Shaping a minibinder against a fungal galactomannoprotein

The target is an antigenic cell wall galactomannoprotein from Eurotiales.

Target sequence: MHLLKTFAFLPLIPLALSSPALSKRDEASVLTGIQKIANATLTLNNTVASYPGGIEGTITAVEILADSFAVINAIVSTTNDAKHSANFTDAESESIAEAFIGSLVPVVESSLTTIEGKKADFEDGLLGIASLTGLVETILKELKSDSDKLAAAIVAKLTPIWAGVAPLIVAQIDDAFNTAITTYAS

Starting binder sequence: MSLEELDEKFEKKLEKAFEKFKKQLDDNDDDDDDDDYDEALNKLGEKSKKELLEIFEEFKKALQ

Folding the sequences together gives this model.
Amino acid sequence: MHLLKTFAFLPLIPLALSSPALSKRDEASVLTGIQKIANATLTLNNTVASYPGGIEGTITAVEILADSFAVINAIVSTTNDAKHSANFTDAESESIAEAFIGSLVPVVESSLTTIEGKKADFEDGLLGIASLTGLVETILKELKSDSDKLAAAIVAKLTPIWAGVAPLIVAQIDDAFNTAITTYAS
Amino acid sequence: MSLEELDEKFEKKLEKAFEKFKKQLDDNDDDDDDDDYDEALNKLGEKSKKELLEIFEEFKKALQ
């Protein structure tokens, strides 16, 4: 007589919903913010890539500035999320670092390369008499400053192993910003 | 107005729009409820975009 004891392993059903009596930011908010920054940066990149300079490019110059505001807002919002988050676990720290490396860094570097290639078009901006390169330089300096503040806020919450790696990622982004800023300062 | 004056005026309006956006961004209180902060940023973004489109319409009208 063979009695098989069959244990049905049901999928874990998460029935407990944690109701936060206090609003807080967390790793999910920071990950969402990183993706929001990447998407806004990609939009800016595409608009800059289409910028023809001159009078024909006037609406595109306006769109570039509007896109820049969206990037700055996303960075500032995500910085606030990071500042108000609890310290990340090691798994959460790894996820955040992977989002930076996989989603954000490539789009930021591509966008900065694109805007460097558009310097001549910004020199002949609008009606070709006044240069927009000074405005672009100012925007790049603001984006770098906001990016540095975001990085500092996130690093403060990472586990020691991931906080130790973060300076390499930050330096790579800062070098890309400094190259673009130097291009527009000359 | 001459084309040179129009070009410089439009560039100056774009620079002022950026400086206004940055000032209003810095004036937001980030020690309040997180939902209020994000709502303030969203409203600022929409207001600033609308102001940029108005600057463009003014420029387009001046070129007619």

All structures and effects described here come from prediction, not measurement, and real binding may differ.

1. What do F21M and Y37S do together? The binder's F21 lies against target F69, I72 and N73, and its Y37 against target V76 and N80. Result: The pair is predicted to diminish binding sharply. The model no longer places the binder with confidence. Removing two aromatic rings probably costs too much packing, though the share of each is unknown.

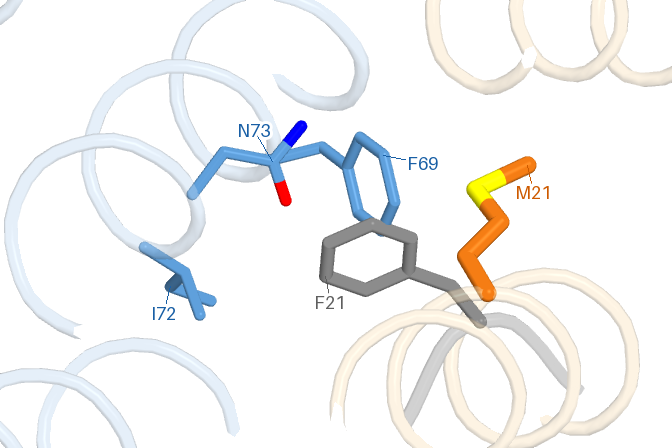
F21M beside target F69, I72 and N73, with the old side chain in gray, the new one in orange and target residues in blue. Throughout, dashed lines are the polar contacts of just the one model drawn; the description keeps to bonds found in a majority of the models.

2. How about L14M with A17D? On the binder's first helix, L14 touches target L65, while A17 grazes target F69. Result: This design ranks far worse. M14 reaches target A61, L65 and L135, but binder D7 loses its hold on target I129. A charged D17 beside the nonpolar F69 may be costly, although neither replacement is tested alone.

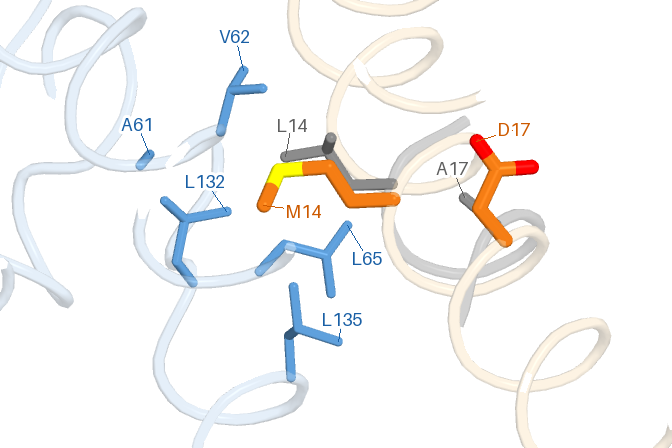
L14M and A17D with target A61, V62, L65, L132 and L135.

3. What follows from F21Y? This adds a hydroxyl to the binder ring that meets target F69, I72 and N73. Result: The modelled interface improves. Y21 keeps all three contacts and forms hydrogen bonds to target N73 and the backbone of F69. Tyrosine seems to suit a nonpolar patch with polar partners at its edge. F21Y joins the parent sequence.

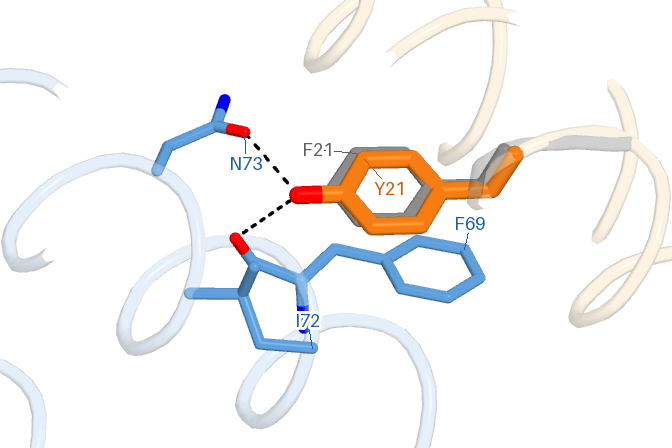
F21Y with target F69, I72 and N73.

4. What happens with Y21S and L41F? Binder Y21 supplies the packing and hydrogen bonds just described. L41, on the second helix, touches target V76 and S77, and its backbone bonds to target N73. Result: The combination is predicted to be very harmful, leaving no reliable binding arrangement. Serine is probably too short to stand in for tyrosine, and F41 may also crowd its neighbors.

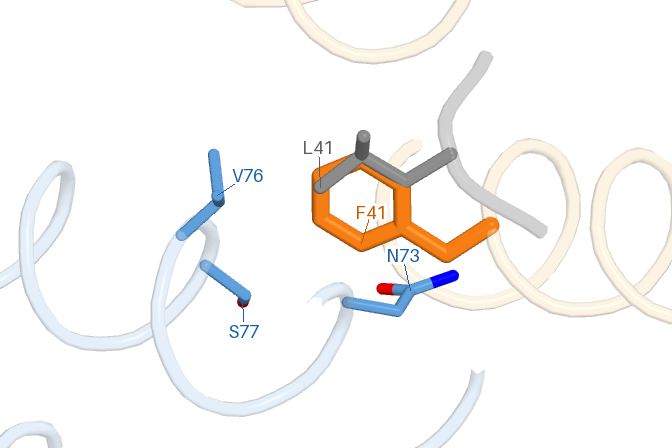
L41F with target N73, V76 and S77.

5. Does D35E matter? The binder's D35 forms a salt bridge with target K24. Result: The ranking hardly moves. E35 keeps the negative charge but finds no lasting partner on the target. That bridge to a loop probably contributes little, as is common for charge pairs exposed to water.

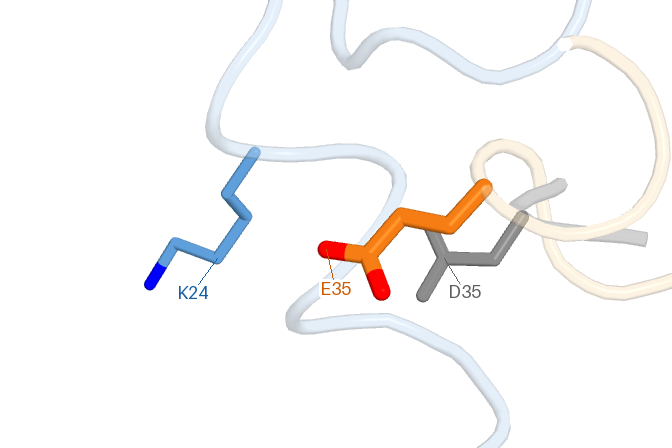
D35E with target K24.

6. What is the effect of L53A and F59Y? On the binder's second helix, L53 only brushes target V62, while F59 rests on target T58 and L127. Result: The modelled interface deteriorates. A53 makes no consistent target contact, and Y59 keeps T58 but loses L127. The hydroxyl may be unwelcome near that leucine, or alanine may leave the binder less well packed.

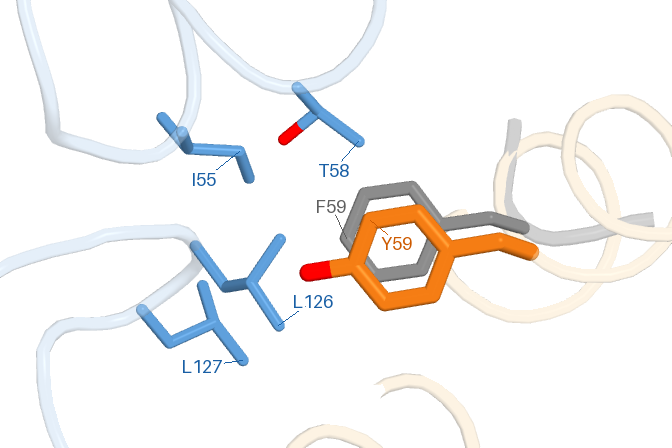
F59Y with target I55, T58, L126 and L127.

7. What does one extra carbon do in D34E? Binder D34 has a salt bridge to target R25 and hydrogen bonds to target N80 and H84. Result: The replacement is predicted to be harmless, with no gain either. E34 merely leans on H84, which suggests that the aspartate's polar network is dispensable.

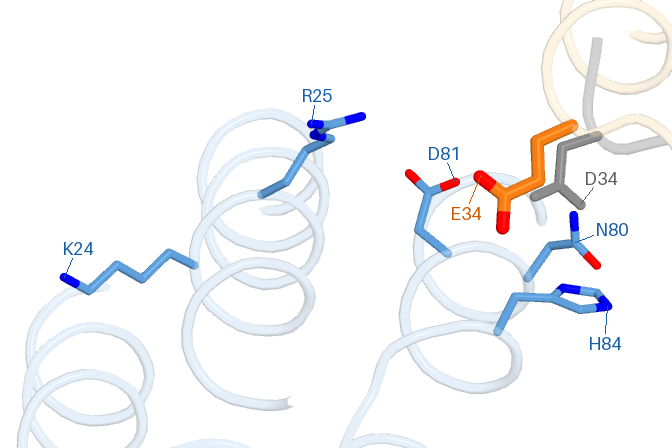
D34E with target K24, R25, N80, D81 and H84.

8. How does S48F fare? The small S48, midway along the binder's second helix, sits against target F69. Result: It ranks worse than the parent sequence. F48 reaches target L65 and F69, but binder F18 loses contact with both, and with target T138. The new ring appears to compete for space that is already filled.

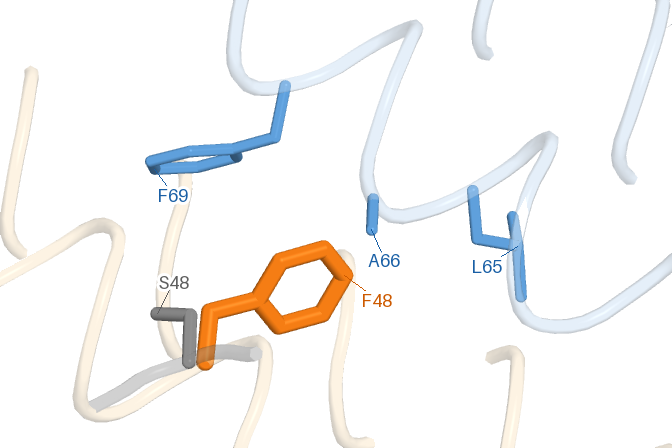
S48F with target L65, A66 and F69.

9. What comes of L25M with L53F? Binder L25 touches target V76, and binder L53 is at the fringe of target V62. Result: Predicted binding stays about level. M25 adds target N73, and F53 spreads over target I59, V62 and E63. Both positions seem to accept other nonpolar residues, but the extra contacts bring no clear benefit, so neither replacement is kept.

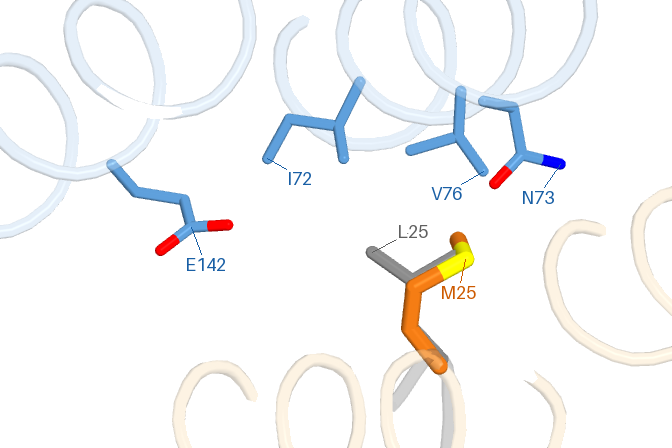
L25M with target I72, N73, V76 and E142.

10. And if L53F is paired with F18L? Binder L53 has just its faint contact with target V62, whereas binder F18 spans target L65, F69, L135, T138, I139 and E142. Result: The design ranks alongside the parent sequence. L18 retains only F69 and T138, while F53 again covers I59, V62 and E63. Leucine may be nonpolar enough for the job, or F53 may offset a loss.

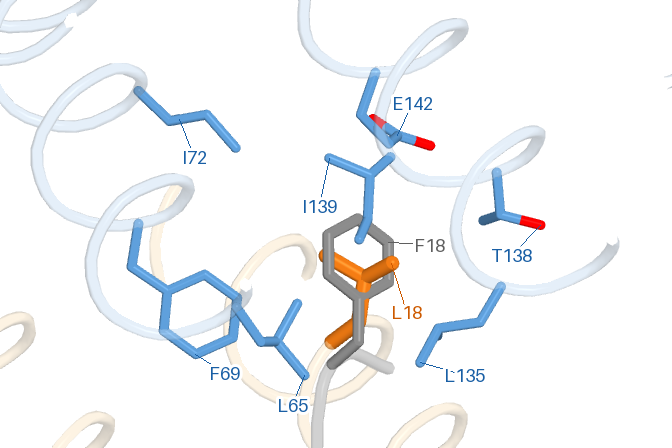
F18L with target L65, F69, I72, L135, T138, I139 and E142.

11. What does F10Q change? Early in the binder's first helix, F10 contacts target T58 and L126. Result: This single replacement is predicted to diminish binding greatly. Q10 still touches L126 but no longer reaches T58. A flexible, polar amide is probably a poor substitute for a ring that buries nonpolar surface, and it may also weaken packing between the binder's helices.

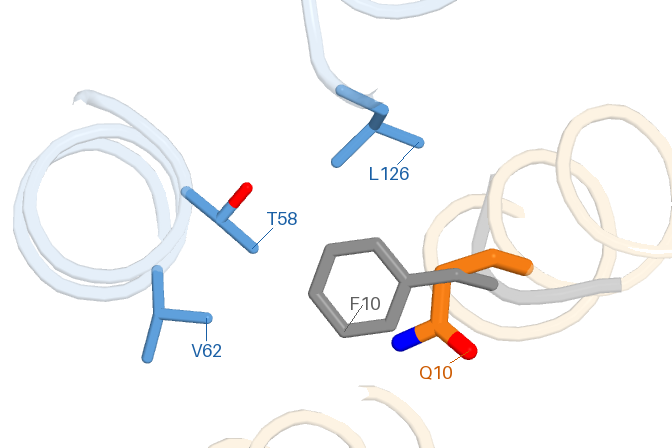
F10Q with target T58, V62 and L126.

12. What about E11Y, one position along? The binder's E11 lies against target A130 and L132. Result: The modelled interface is neither better nor worse. Y11 touches the same two residues, while binder D7 stops packing against A130. With an acid and an aromatic ring doing equally well, this position looks undemanding.

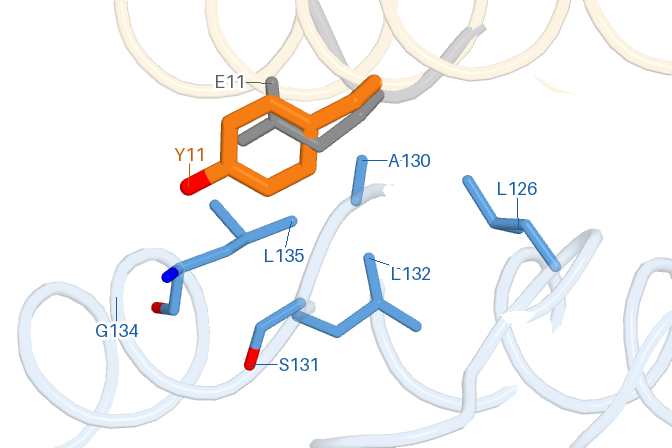
E11Y with target L126, A130, S131, L132, G134 and L135.

13. Where does A17W lead? Binder A17 makes only glancing contact with target F69. Result: The design ranks far worse, and the model cannot settle on a trustworthy complex. Tryptophan is probably too bulky for this spot. The earlier design containing A17D also fared badly, which is consistent with a preference for something small and nonpolar.

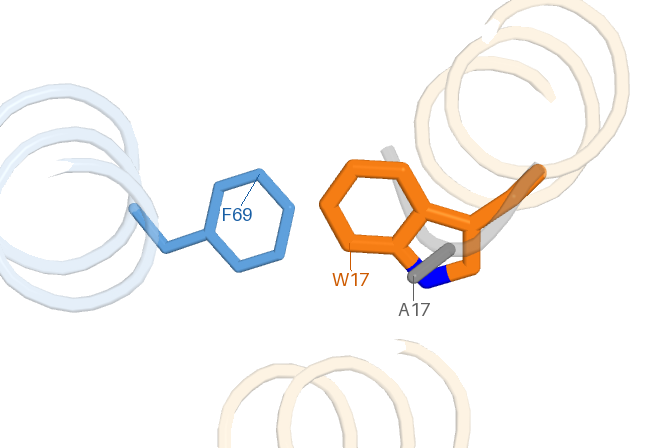
A17W with target F69.

14. How do E4R and D33W play out? Binder E4 touches target I129, while D33, in the loop between the binder's helices, has no regular target partner. Result: Together they are predicted to be harmless but unhelpful. R4 keeps I129 despite the reversed charge. W33 settles against target K24, R25, N80 and H84, but binder D34 loses its hydrogen bonds to the last two, so gains and losses may cancel.

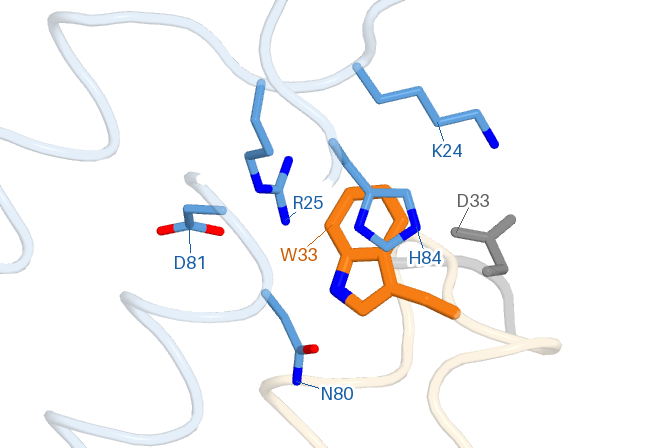
D33W with target K24, R25, N80, D81 and H84.

15. What do K22P and L63K do? The binder's K22 makes a salt bridge with target E142, and its L63 rests on target I55. Result: The modelled interface deteriorates badly. Both new residues touch the same partners, but the bridge is gone, along with binder Y21's bond to the target F69 backbone and binder L25's contact with target V76. Proline probably distorts the first helix, and a charge beside I55 may add to the damage.

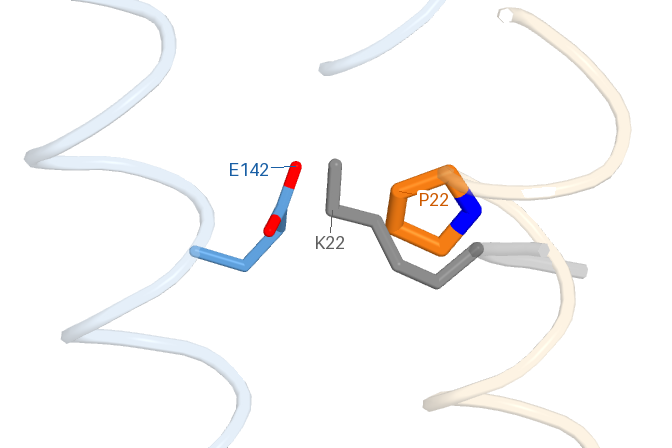
K22P with target E142.

16. What is the outcome of D34K with F56W? Binder D34 interacts with target R25, N80 and H84, and binder F56 lies on target T58 and I59. Result: The pair is predicted to boost binding. K34 forms a salt bridge with target D81 and touches target S23 and R25, while binder D38 no longer sits close to the like-charged D81. W56 keeps both contacts, adds target V62 and hydrogen-bonds to T58. Better charge matching and fuller packing could each explain the gain. Both replacements enter the parent sequence.

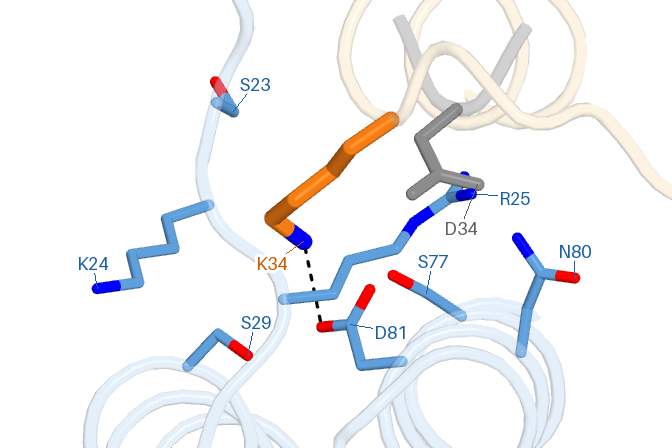
D34K with target S23, K24, R25, S29, S77, N80 and D81.

17. Does the hydroxyl removed by Y37F play a part? Binder Y37 sits against target V76 and N80. Result: Predicted binding is essentially unchanged. F37 preserves both contacts, so the ring probably does the work here, unlike at binder position 21, where the hydroxyl has partners. The parent sequence keeps Y37.

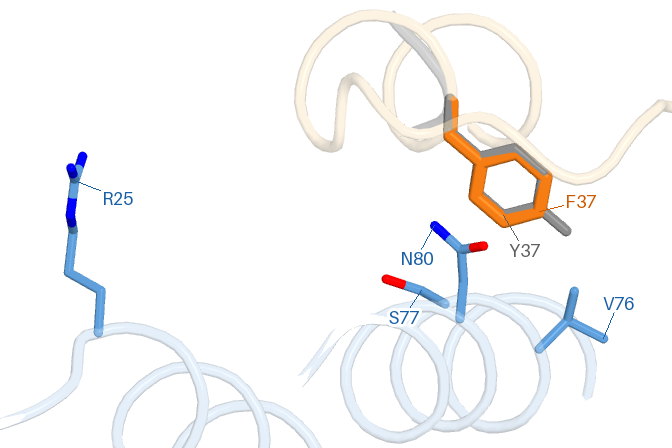
Y37F with target R25, V76, S77 and N80.

18. What if D7E accompanies Y37F? Binder D7 hydrogen-bonds to the target backbone at L127, I129 and A130, and binder Y37 touches target V76 and N80. Result: The design ranks about the same. F37 holds its contacts, but E7 gives up all three bonds and touches target L126 instead. New contacts from binder L3 to target I55 and binder F10 to target V62 might compensate, though the contacts do not fully explain the tolerance.

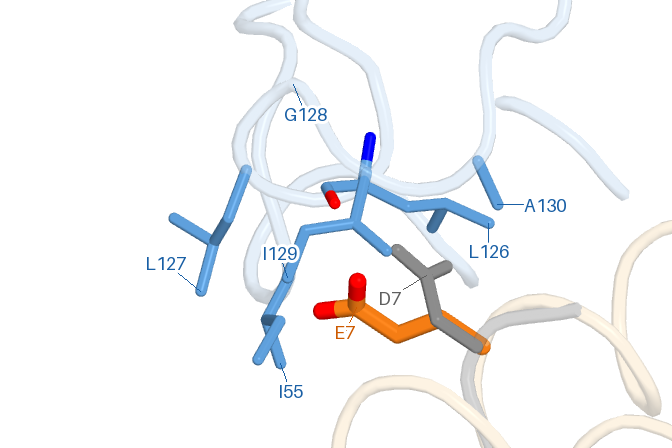
D7E with target I55, L126, L127, G128, I129 and A130.

The best overall is design 16, which carries F21Y, D34K and F56W. It ranks far better than the starting binder, and its interface is predicted with confidence.

Final binder sequence: MSLEELDEKFEKKLEKAFEKYKKQLDDNDDDDDKDDYDEALNKLGEKSKKELLEIWEEFKKALQ

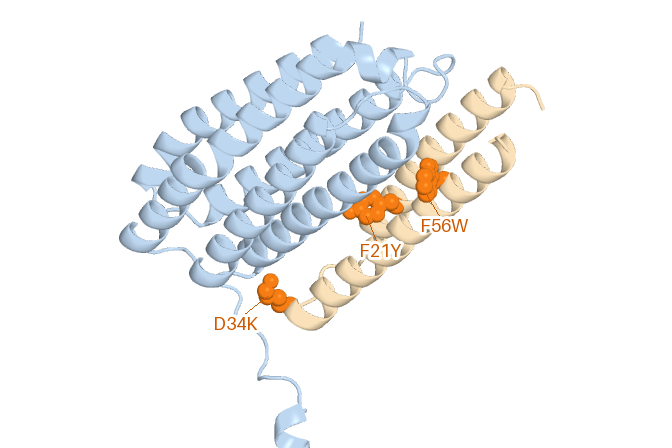
The whole final complex, with the target in pale blue, the binder in pale orange and side chains that differ from the start as orange spheres.

For this target, the predictions favor two helices presenting a largely nonpolar face. The clearest preferences are for the binder's F10 against target T58 and L126, and its Y21 against target F69, I72 and N73, where it both packs and hydrogen-bonds. They also favor, as a pair, binder K34 opposite target D81 and binder W56 over target T58, I59 and V62.

Binder L14, F18, L25, L41, L52, F59 and L63 supply further modelled packing, as does either tyrosine or phenylalanine at 37. Positions 4, 7, 11, 33 and 35 tolerate the replacements tried.

The predictions argue against large rings at binder positions 17 and 48, both beside target F69, and against glutamine at 10. Less certainly, since these come only from paired replacements, they discourage losing the ring at 21 or 37, aspartate at 17, proline at 22 and polar groups at 59 or 63. Extra contacts alone are a poor guide: the favored replacements match a polar partner on the target while preserving the nonpolar packing nearby.